# Mutations in an antibody Fv against a GFA family protein from Alphaproteobacteria

Target sequence: MPKGSCLCGAVRFTIDAEIAEATACHCSQCRKQTGHFLVDCEVPRKALSVTGDVTWFRSSRKVRRGFCATCGSVLFWDPVIDTDWTAVAMGAIDAPTGARLTRHIYTSQKGDYYRIPEDEEQEAFPPC

Starting Fv, with the heavy and light chains each numbered sequentially: VH: QVQLVQSGAEVKKPGASVKVSCKASGYILTDYYMSWVRQAPGQGLEWMGVIFDEGNTKYAQKLQGRVTMTTDTSTSTAYMELRSLRSDDTAVYYCARKTHRRMDVWGQGTTVTVSS VL: DIQMTQSPSSLSASVGDRVTITCRASEDIYSSLSWYQQKPGKAPKLLIYAATDLQTGVPSRFSGSGSGTDFTLTISSLQPEDFATYYCQQYRKGITFGQGTKLEIK

The predicted pose of the binder on its target:
């Protein structure tokens, strides 16, 4: 059962589900919040158990972003308009994750200072 | 109650344009995405495109260059314009409210007939 | 382009029957699959999303199963109001619909 935390350990979580696929989001909000791009995995909301205080930033009407106010770790990308699932930052999950990064979205907003491997799926805009 | 109400039926000649409206009520238009789907007589459903954050759009490849989707937040109305109409564009056109995973509320449909 | 192939194209069944409809994707779509019901002259109605999740207000006799490329919609005990056309739809890469399955009264 995957588990993880923020850097300082004040927020901890477990995921009662298998994690198989991760997605990198290159949108400007994800880049500004993380300092690069956000790699996350989608999990059933009921599978995620969290202890400690998560601070939330409502980045749009559709999305709020969870982080640790003590250490700044980015932890969650939370879809407000879909109540059955949430997303967990891959960097906060302890190895082994069992997951592979298979997909890049919002590559139209990608930073200019890096390349994306050619063998990974890319989409300029979200698939919908 | 969440509702999408579309404009009335249209009859057009080949080469003309049509603009279909979709008025949203019961929710804030920009809280969700809006997708458009059409259905030719006796045929299945065909996805046309979606308008999402900040007016960005993604269109079905076969319609790229002929379709424009917009919103007017002051009237809570989405629009789909299809240009250079052909007889095979005859269809019922639907708007549908979209979340990240589903199209959960649909308009009643707008019949567009293209005939010479 | 991800092609969605439904089977069968049409079927006849009686009230009370158990009905299955299949949908095959041309490539792995994981669980990014929805099912819709459409009655003549009406807009489609969402039944199932994420391959298995029942939309609010949809009767429990409807169920979805499958992942990857092969998916099934099941109606456990057919009711008079279930005679309609059914569409699968993928949302992994763009959006594409299956060609539809028409369910008729026998």
């Amino acid at each position: 059962m995957p588990k993880g935390s923020c850097l300082c350990g004040a927020v901890r979580f477990t995921i009662d589900a298998e994690i198989a696929e991760a997605t990198a989001c290159h949108c400007s909000q994800c880049r500004k919040q993380t300092g690069h791009f956000l790699v996350d995995c989608e999990v059933p909301r009921k599978a995620l158990s969290v202890t400690g205080d998560v601070t939330w930033f409502r980045s749009s009407r559709k999305v709020r972003r969870g982080f640790c106010a003590t250490c700044g770790s980015v932890l969650f990308w939370d879809p407000v308009i879909d109540t059955d699932w949430t997303a967990v930052a891959m960097g906060a999950i302890d190895a082994p994750t069992g997951a592979r990064l298979t997909r890049h979205i919002y590559t139209s907003q990608k930073g200019d200072y890096y390349r994306i491997p050619e063998d990974e799926e890319q989409e300029a805009f979200p698939p919908c | 109650q969440v509702q999408l109400v579309q404009s009335g039926a249209e009859v057009k000649k080949p080469g003309a344009s049509v603009k279909v409206s979709c008025k949203a009520s019961g929710y804030i238009l920009t809280d969700y995405y809006m997708s458009w789907v059409r259905q030719a007589p006796g045929q299945g459903l065909e996805w046309m495109g979606v308008i999402f954050d900040e007016g960005n759009t993604k269109y079905a490849q076969k319609l790229q260059g002929r379709v424009t989707m917009t919103t007017d937040t002051s009237t809570s109305t989405a629009y789909m314009e299809l240009r250079s109409l052909r007889s095979d564009d005859t269809a019922v056109y639907y708007c549908a409210r979209k979340t990240h995973r589903r199209m959960d509320v649909w308009g009643q449909g707008t019949t567009v007939t293209v005939s010479s | 382009d991800i092609q969605m192939t439904q089977s069968p194209s049409s079927l006849s069944a009686s009230v009370g029957d158990r009905v299955t409809i299949t949908c095959r994707a041309s490539e792995d779509i994981y669980s990014s699959l929805s099912w819709y019901q459409q009655k003549p002259g009406k807009a489609p109605k969402l039944l199932i999303y994420a391959a298995t999740d029942l939309q609010t207000g949809v009767p429990s006799r409807f169920s979805g199963s499958g992942s990857g490329t092969d998916f099934t919609l099941t109606i456990s005990s057919l009711q008079p109001e279930d005679f309609a056309t059914y569409y699968c739809q993928q949302y992994r890469k763009g959006i594409t619909f299956g060609q539809g399955t028409k369910l008729e009264i026998k």

All structures and binding effects described here were predicted by computation, and none was measured in a laboratory.

## Heavy tyrosine 32 to valine and aspartate 53 to tyrosine

Mutating heavy tyrosine 32 to valine and heavy aspartate 53 to tyrosine gave a candidate that ranked worse than the parent, the best design so far and here the starting Fv. Heavy Tyr32 had packed against target Ile81, which the shorter valine scarcely reached. Heavy Tyr53 hydrogen-bonded to target Tyr106, replacing the aspartate's salt bridge to target Lys62. Either mutation could have caused the decline, and neither was kept.

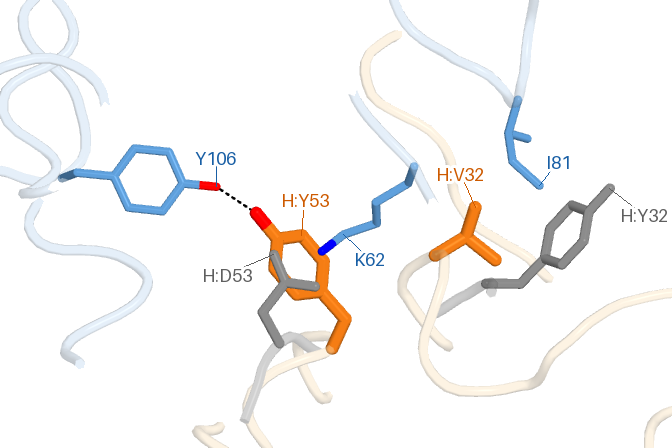
Heavy tyrosine 32 to valine and aspartate 53 to tyrosine near target Lys62, Ile81 and Tyr106, with old side chains gray, new ones orange and target residues blue. Throughout, dashed lines are the polar contacts of just the one model drawn; the text follows the consensus of the predictions, so the two can differ.

## Heavy aspartate 53 to asparagine

With heavy aspartate 53 mutated to asparagine, the ranking was about level, and the parent was retained. The neutral amide gave up the salt bridge and only grazed target Lys62, which also lost its contacts with heavy Thr30 and Tyr33. New contacts may have compensated: heavy Glu54 hydrogen-bonded to target Tyr106, and heavy Asn56 and Lys58 met target Phe125 and Cys128, respectively.

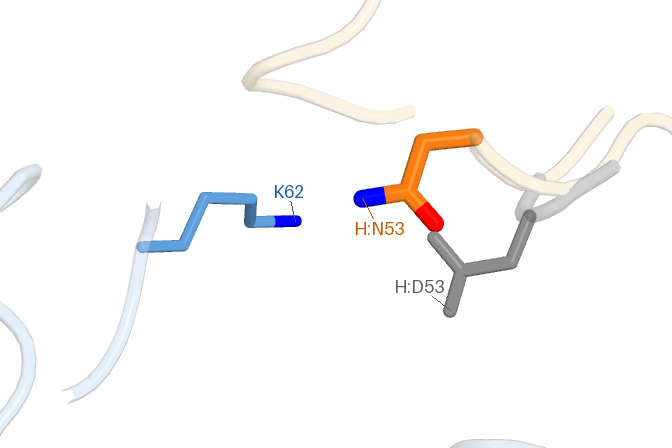
Heavy aspartate 53 to asparagine beside target Lys62, with the old binder overlaid on the new pose.

## Light arginine 92 to isoleucine

The mutation of light arginine 92 to isoleucine was expected to reduce affinity sharply and was discarded. In CDR-L3, the arginine had formed a salt bridge with target Glu21. It had also packed against target Arg103, despite their shared charge, and made a backbone hydrogen bond to it. The candidate could not be placed reliably on the target, possibly because isoleucine offered neither the reach nor the charge to pair with the glutamate.

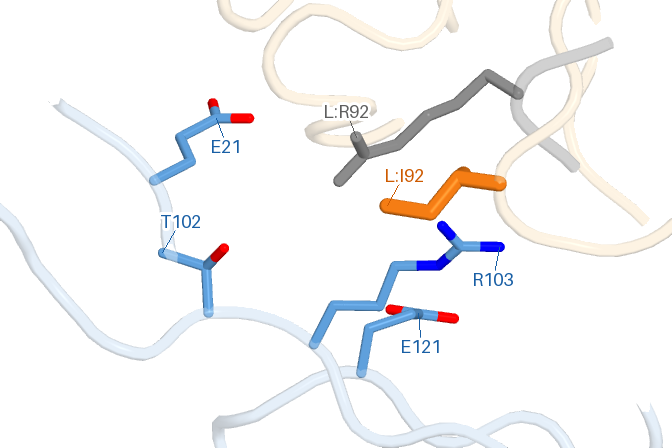
Light arginine 92 to isoleucine with target Glu21, Thr102, Arg103 and Glu121.

## Heavy aspartate 53 to threonine

Changing heavy aspartate 53 to threonine left the predicted affinity essentially unchanged, so the parent stood. As with asparagine, little contact with target Lys62 remained, while heavy Glu54 engaged target Tyr106 and heavy Asn56 met target Phe125. The two neutral replacements suggested that this CDR-H2 salt bridge was dispensable, and that its loss alone was unlikely to explain the earlier double mutant.

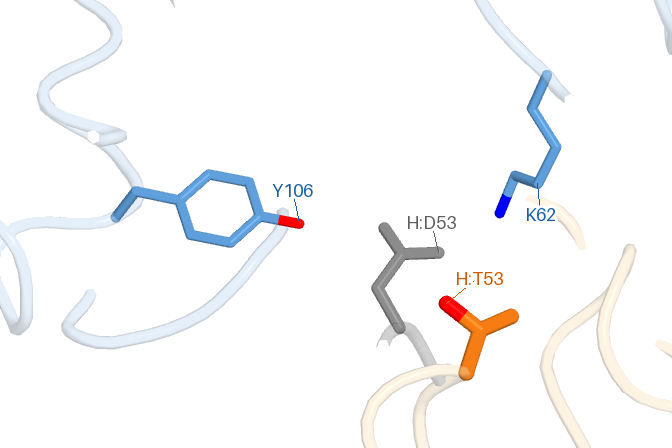
Heavy aspartate 53 to threonine near target Lys62 and Tyr106.

## Heavy histidine 100 to threonine and light tyrosine 91 to arginine

The candidate combining heavy histidine 100 to threonine with light tyrosine 91 to arginine ranked better and became the parent. In CDR-H3, His100 had rested on target Ile81 and Trp85 and made a backbone hydrogen bond to target Asp82, whereas the threonine only brushed target Cys128. Light Tyr91 had had little contact with target Pro127, while the arginine packed against Cys128, although near the positive target Arg103.

Heavy Tyr33 also shifted from target Lys62 to Pro126, and heavy Asn56 met target Phe125. Closer packing around the target's C-terminal residues may have outweighed the losses, but the gain could not be assigned to one mutation.

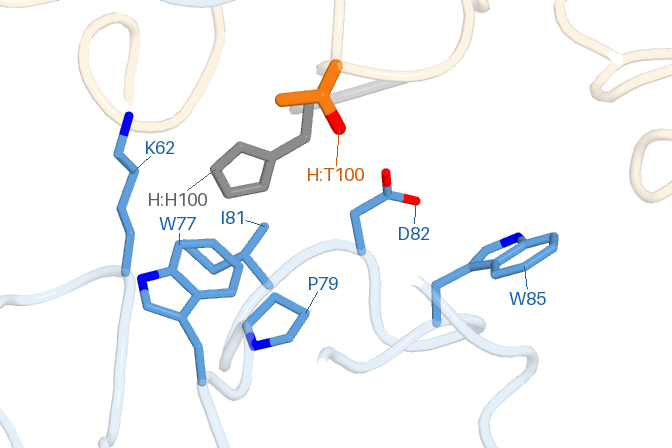
Heavy histidine 100 to threonine with target Lys62, Trp77, Pro79, Ile81, Asp82 and Trp85.

## Heavy tyrosine 32 to aspartate

Heavy tyrosine 32 to aspartate ranked far worse than the new parent and was dropped. No dependable model of the complex emerged. The mutation replaced the CDR-H1 ring that lay against target Ile81 with a short, charged group poorly suited to a hydrophobic neighbor. Together with the valine candidate, this suggested a need for a large side chain that could cover Ile81.

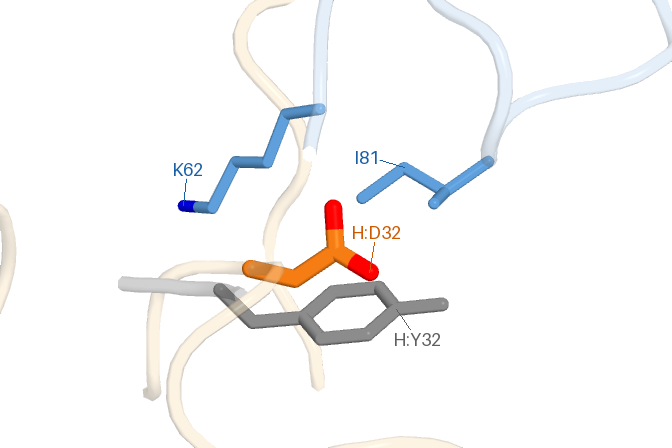
Heavy tyrosine 32 to aspartate near target Lys62 and Ile81.

## Light tyrosine 49 to arginine

A large reduction in affinity was predicted for light tyrosine 49 to arginine, which was not kept. In the parent, this framework tyrosine hydrogen-bonded to target Asp84. Arginine could in principle pair with aspartate, yet the binding pose became uncertain. The rigid ring and its hydroxyl may have mattered more than complementary charge.

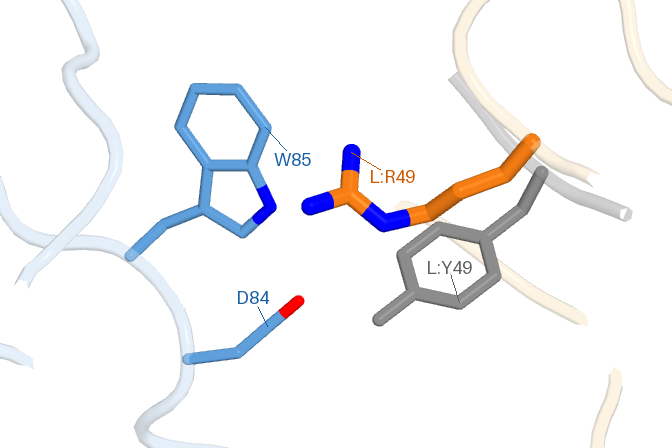
Light tyrosine 49 to arginine near target Asp84 and Trp85, with the candidate overlaid on the parent's pose.

## Heavy asparagine 56 to glutamine

Mutating heavy asparagine 56 to glutamine made no appreciable difference to the ranking, and the parent remained. Both amides lay against target Phe125, so this CDR-H2 position appeared to tolerate an extra methylene. A new backbone hydrogen bond between heavy Asp31 and target Lys62 brought no evident benefit.

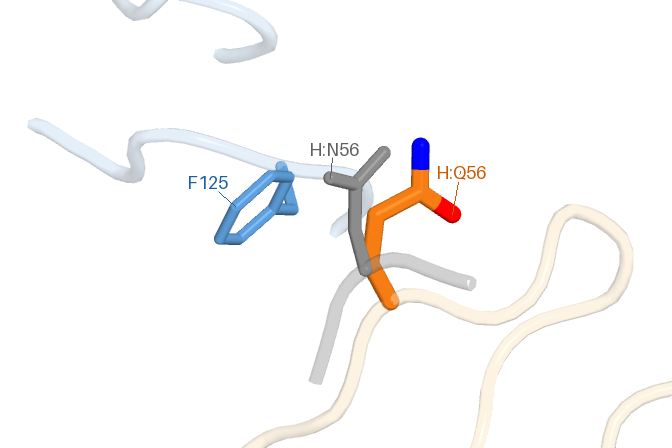
Heavy asparagine 56 to glutamine beside target Phe125.

## Light tyrosine 30 to aspartate and tyrosine 49 to histidine

Together, light tyrosine 30 to aspartate and light tyrosine 49 to histidine were expected to reduce affinity, and neither was carried forward. Tyr30 in CDR-L1 had packed against target Glu21, and the aspartate put a second negative charge beside it. Light His49 still touched target Asp84 but lacked the tyrosine's hydrogen bond. Both repulsion and the missing bond were plausible causes, and their effects were not separated.

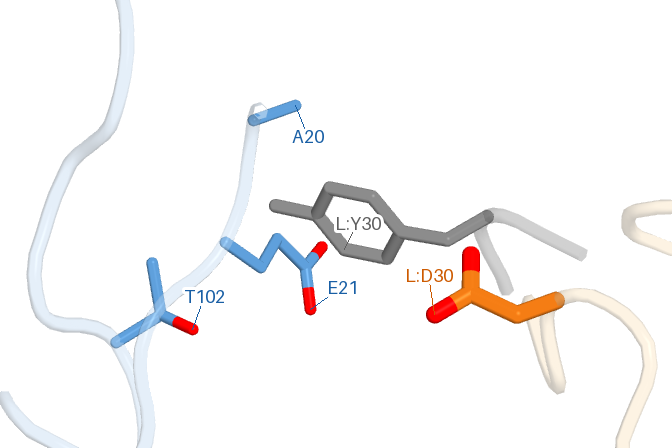
Light tyrosine 30 to aspartate with target Ala20, Glu21 and Thr102.

## Light arginine 91 to alanine

The candidate with light arginine 91 mutated to alanine ranked worse, so the arginine stayed. Alanine removed the like-charge pairing with target Arg103, and light Arg92 regained its backbone hydrogen bond to that residue, but packing against target Cys128 nearly vanished. The long side chain's contact therefore seemed worth its electrostatic cost, although this comparison did not test arginine against the original tyrosine.

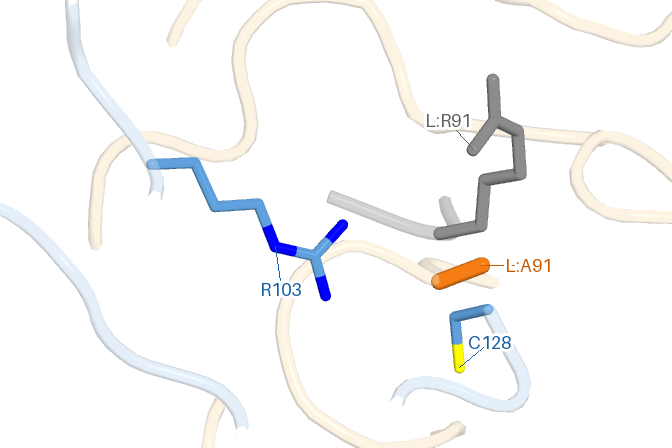
Light arginine 91 to alanine near target Arg103 and Cys128.

## Heavy lysine 98 to phenylalanine and light arginine 92 to serine

Pairing heavy lysine 98 to phenylalanine with light arginine 92 to serine ranked far worse, and the parent was kept. Heavy Lys98 had packed against target Cys128 and hydrogen-bonded to its backbone, while light Arg92 had bridged to both target Glu21 and Glu121. Neither replacement could form those charged interactions, and the candidate had no reliable pose. The isoleucine result suggested that losing Arg92 might suffice, leaving the effect of Phe98 unknown.

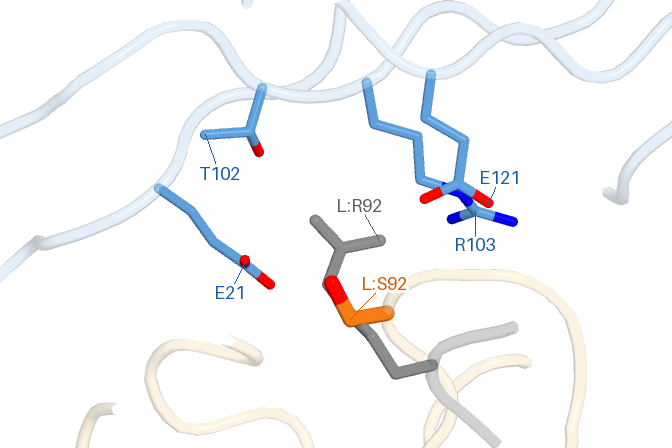
Light arginine 92 to serine with target Glu21, Thr102, Arg103 and Glu121.

## Heavy arginine 101 to valine

Predicted affinity fell when heavy arginine 101 was mutated to valine, and the mutation was set aside. Valine preserved the CDR-H3 packing against target Trp85 but lost the salt bridge to target Glu42. Light Arg91 paired with that glutamate instead, apparently without making up the loss. Hydrophobic contact alone seemed insufficient at this position.

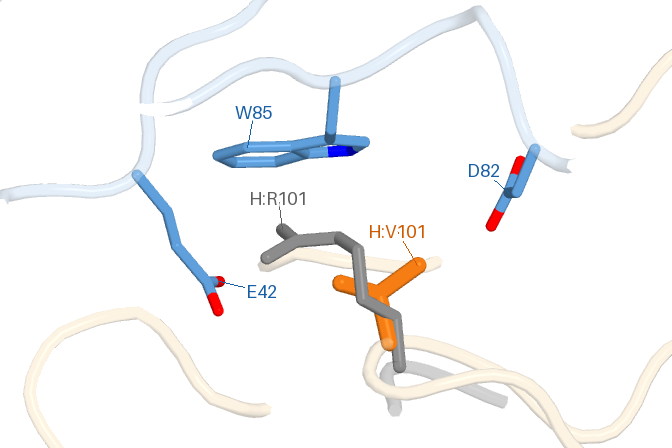
Heavy arginine 101 to valine near target Glu42, Asp82 and Trp85.

## Heavy tyrosine 33 to proline

Heavy tyrosine 33 to proline ranked below the parent and was not retained. The tyrosine had lain against target Pro126, whereas the proline made no consistent contact. Heavy Phe52 also left target Phe125, and heavy Arg102 lost its salt bridge to target Asp82. Despite a few new contacts, removing the aromatic ring and constraining the CDR-H1 backbone may have unsettled the neighboring loops.

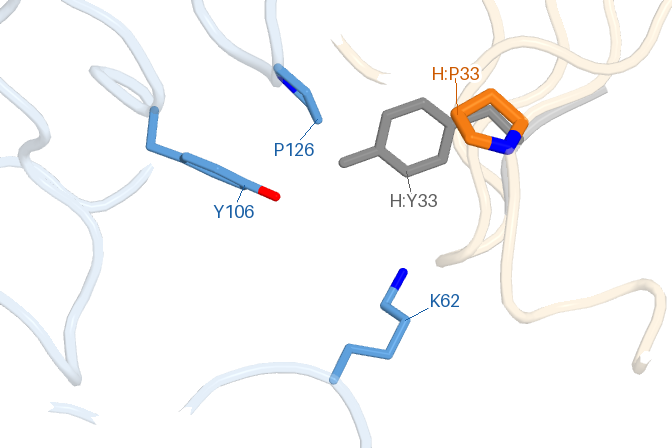
Heavy tyrosine 33 to proline with target Lys62, Tyr106 and Pro126.

## Light isoleucine 95 to valine

Shortening light isoleucine 95 to valine was expected to enhance affinity, and this candidate became the parent. Both CDR-L3 side chains packed against target Cys128. Heavy Lys98 gained a hydrogen bond to the backbone of target Pro127, while heavy Thr30 lost one to target Arg61. The smaller residue may have let the target's C-terminus settle more comfortably, but the contacts gave no clear explanation.

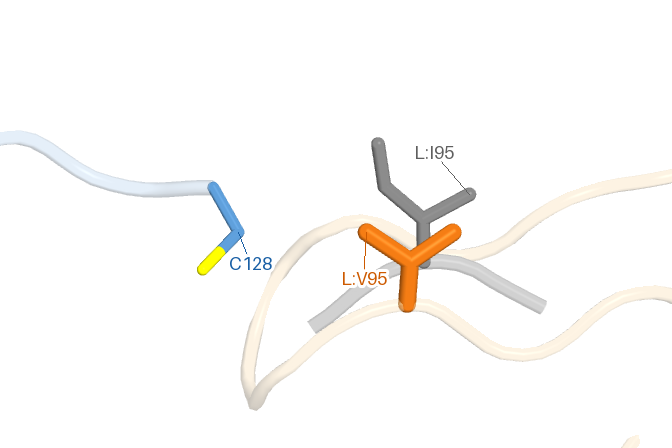
Light isoleucine 95 to valine beside target Cys128.

## Heavy threonine 99 to glycine

Heavy threonine 99 to glycine ranked better and was carried forward. The threonine had packed against and hydrogen-bonded to target Asp82, whereas glycine only skimmed that residue and target Ile81. However, heavy Thr100 now packed against Ile81, heavy Thr30 recovered its bond to target Arg61, and heavy Tyr33 touched target Lys62 again. Added room or flexibility in CDR-H3 may have repaid the loss of the direct bond.

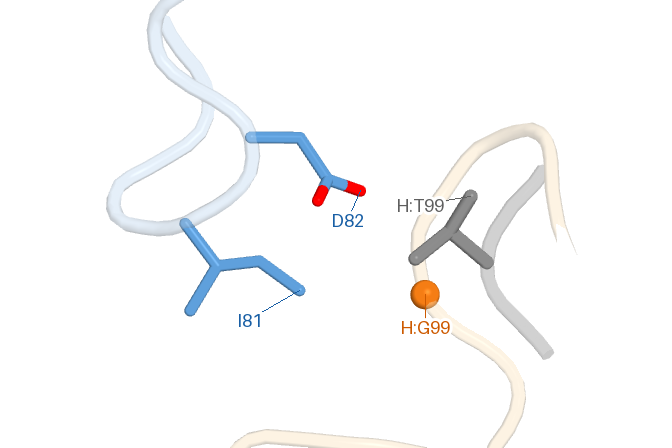
Heavy threonine 99 to glycine near target Ile81 and Asp82.

## The final design and the target's preferences

The best design ranked far better than the starting Fv and had a confidently predicted interface. It carried heavy threonine 99 to glycine, heavy histidine 100 to threonine, light tyrosine 91 to arginine and light isoleucine 95 to valine.

Final sequence: VH: QVQLVQSGAEVKKPGASVKVSCKASGYILTDYYMSWVRQAPGQGLEWMGVIFDEGNTKYAQKLQGRVTMTTDTSTSTAYMELRSLRSDDTAVYYCARKGTRRMDVWGQGTTVTVSS VL: DIQMTQSPSSLSASVGDRVTITCRASEDIYSSLSWYQQKPGKAPKLLIYAATDLQTGVPSRFSGSGSGTDFTLTISSLQPEDFATYYCQQRRKGVTFGQGTKLEIK

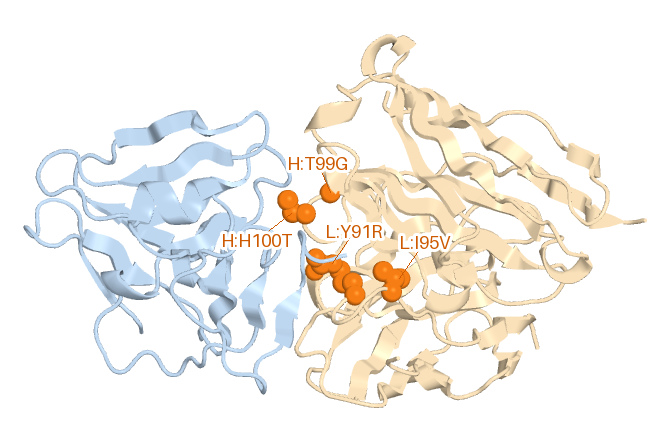
The final complex, with the target pale blue, the binder pale orange and the side chains that differ from the start as orange spheres.

The predictions favored long, positive side chains facing the target's acidic residues: light Arg92 at Glu21 and Glu121, and heavy Arg101 at Glu42 and Asp84. Heavy Arg102 also paired with target Asp82, though it was never varied. Tyrosines were preferred at heavy 32 against target Ile81, heavy 33 against target Lys62 and Pro126, and light 49 at target Asp84.

Around target Cys128, the models favored long light Arg91 and compact light Val95, alongside heavy Lys98. In CDR-H3 they favored glycine at heavy 99 beside Thr100, which in the final model contacted target Ile81, Asp82 and Trp85. Heavy 53 tolerated small polar residues, and heavy 56 either amide.

The predictions argued against removing the charge at light 92 or heavy 101, shrinking light 91 to alanine, and placing aspartate at heavy 32, proline at heavy 33 or arginine at light 49. Less certainly, they also disfavored an acidic side chain at light 30 beside target Glu21.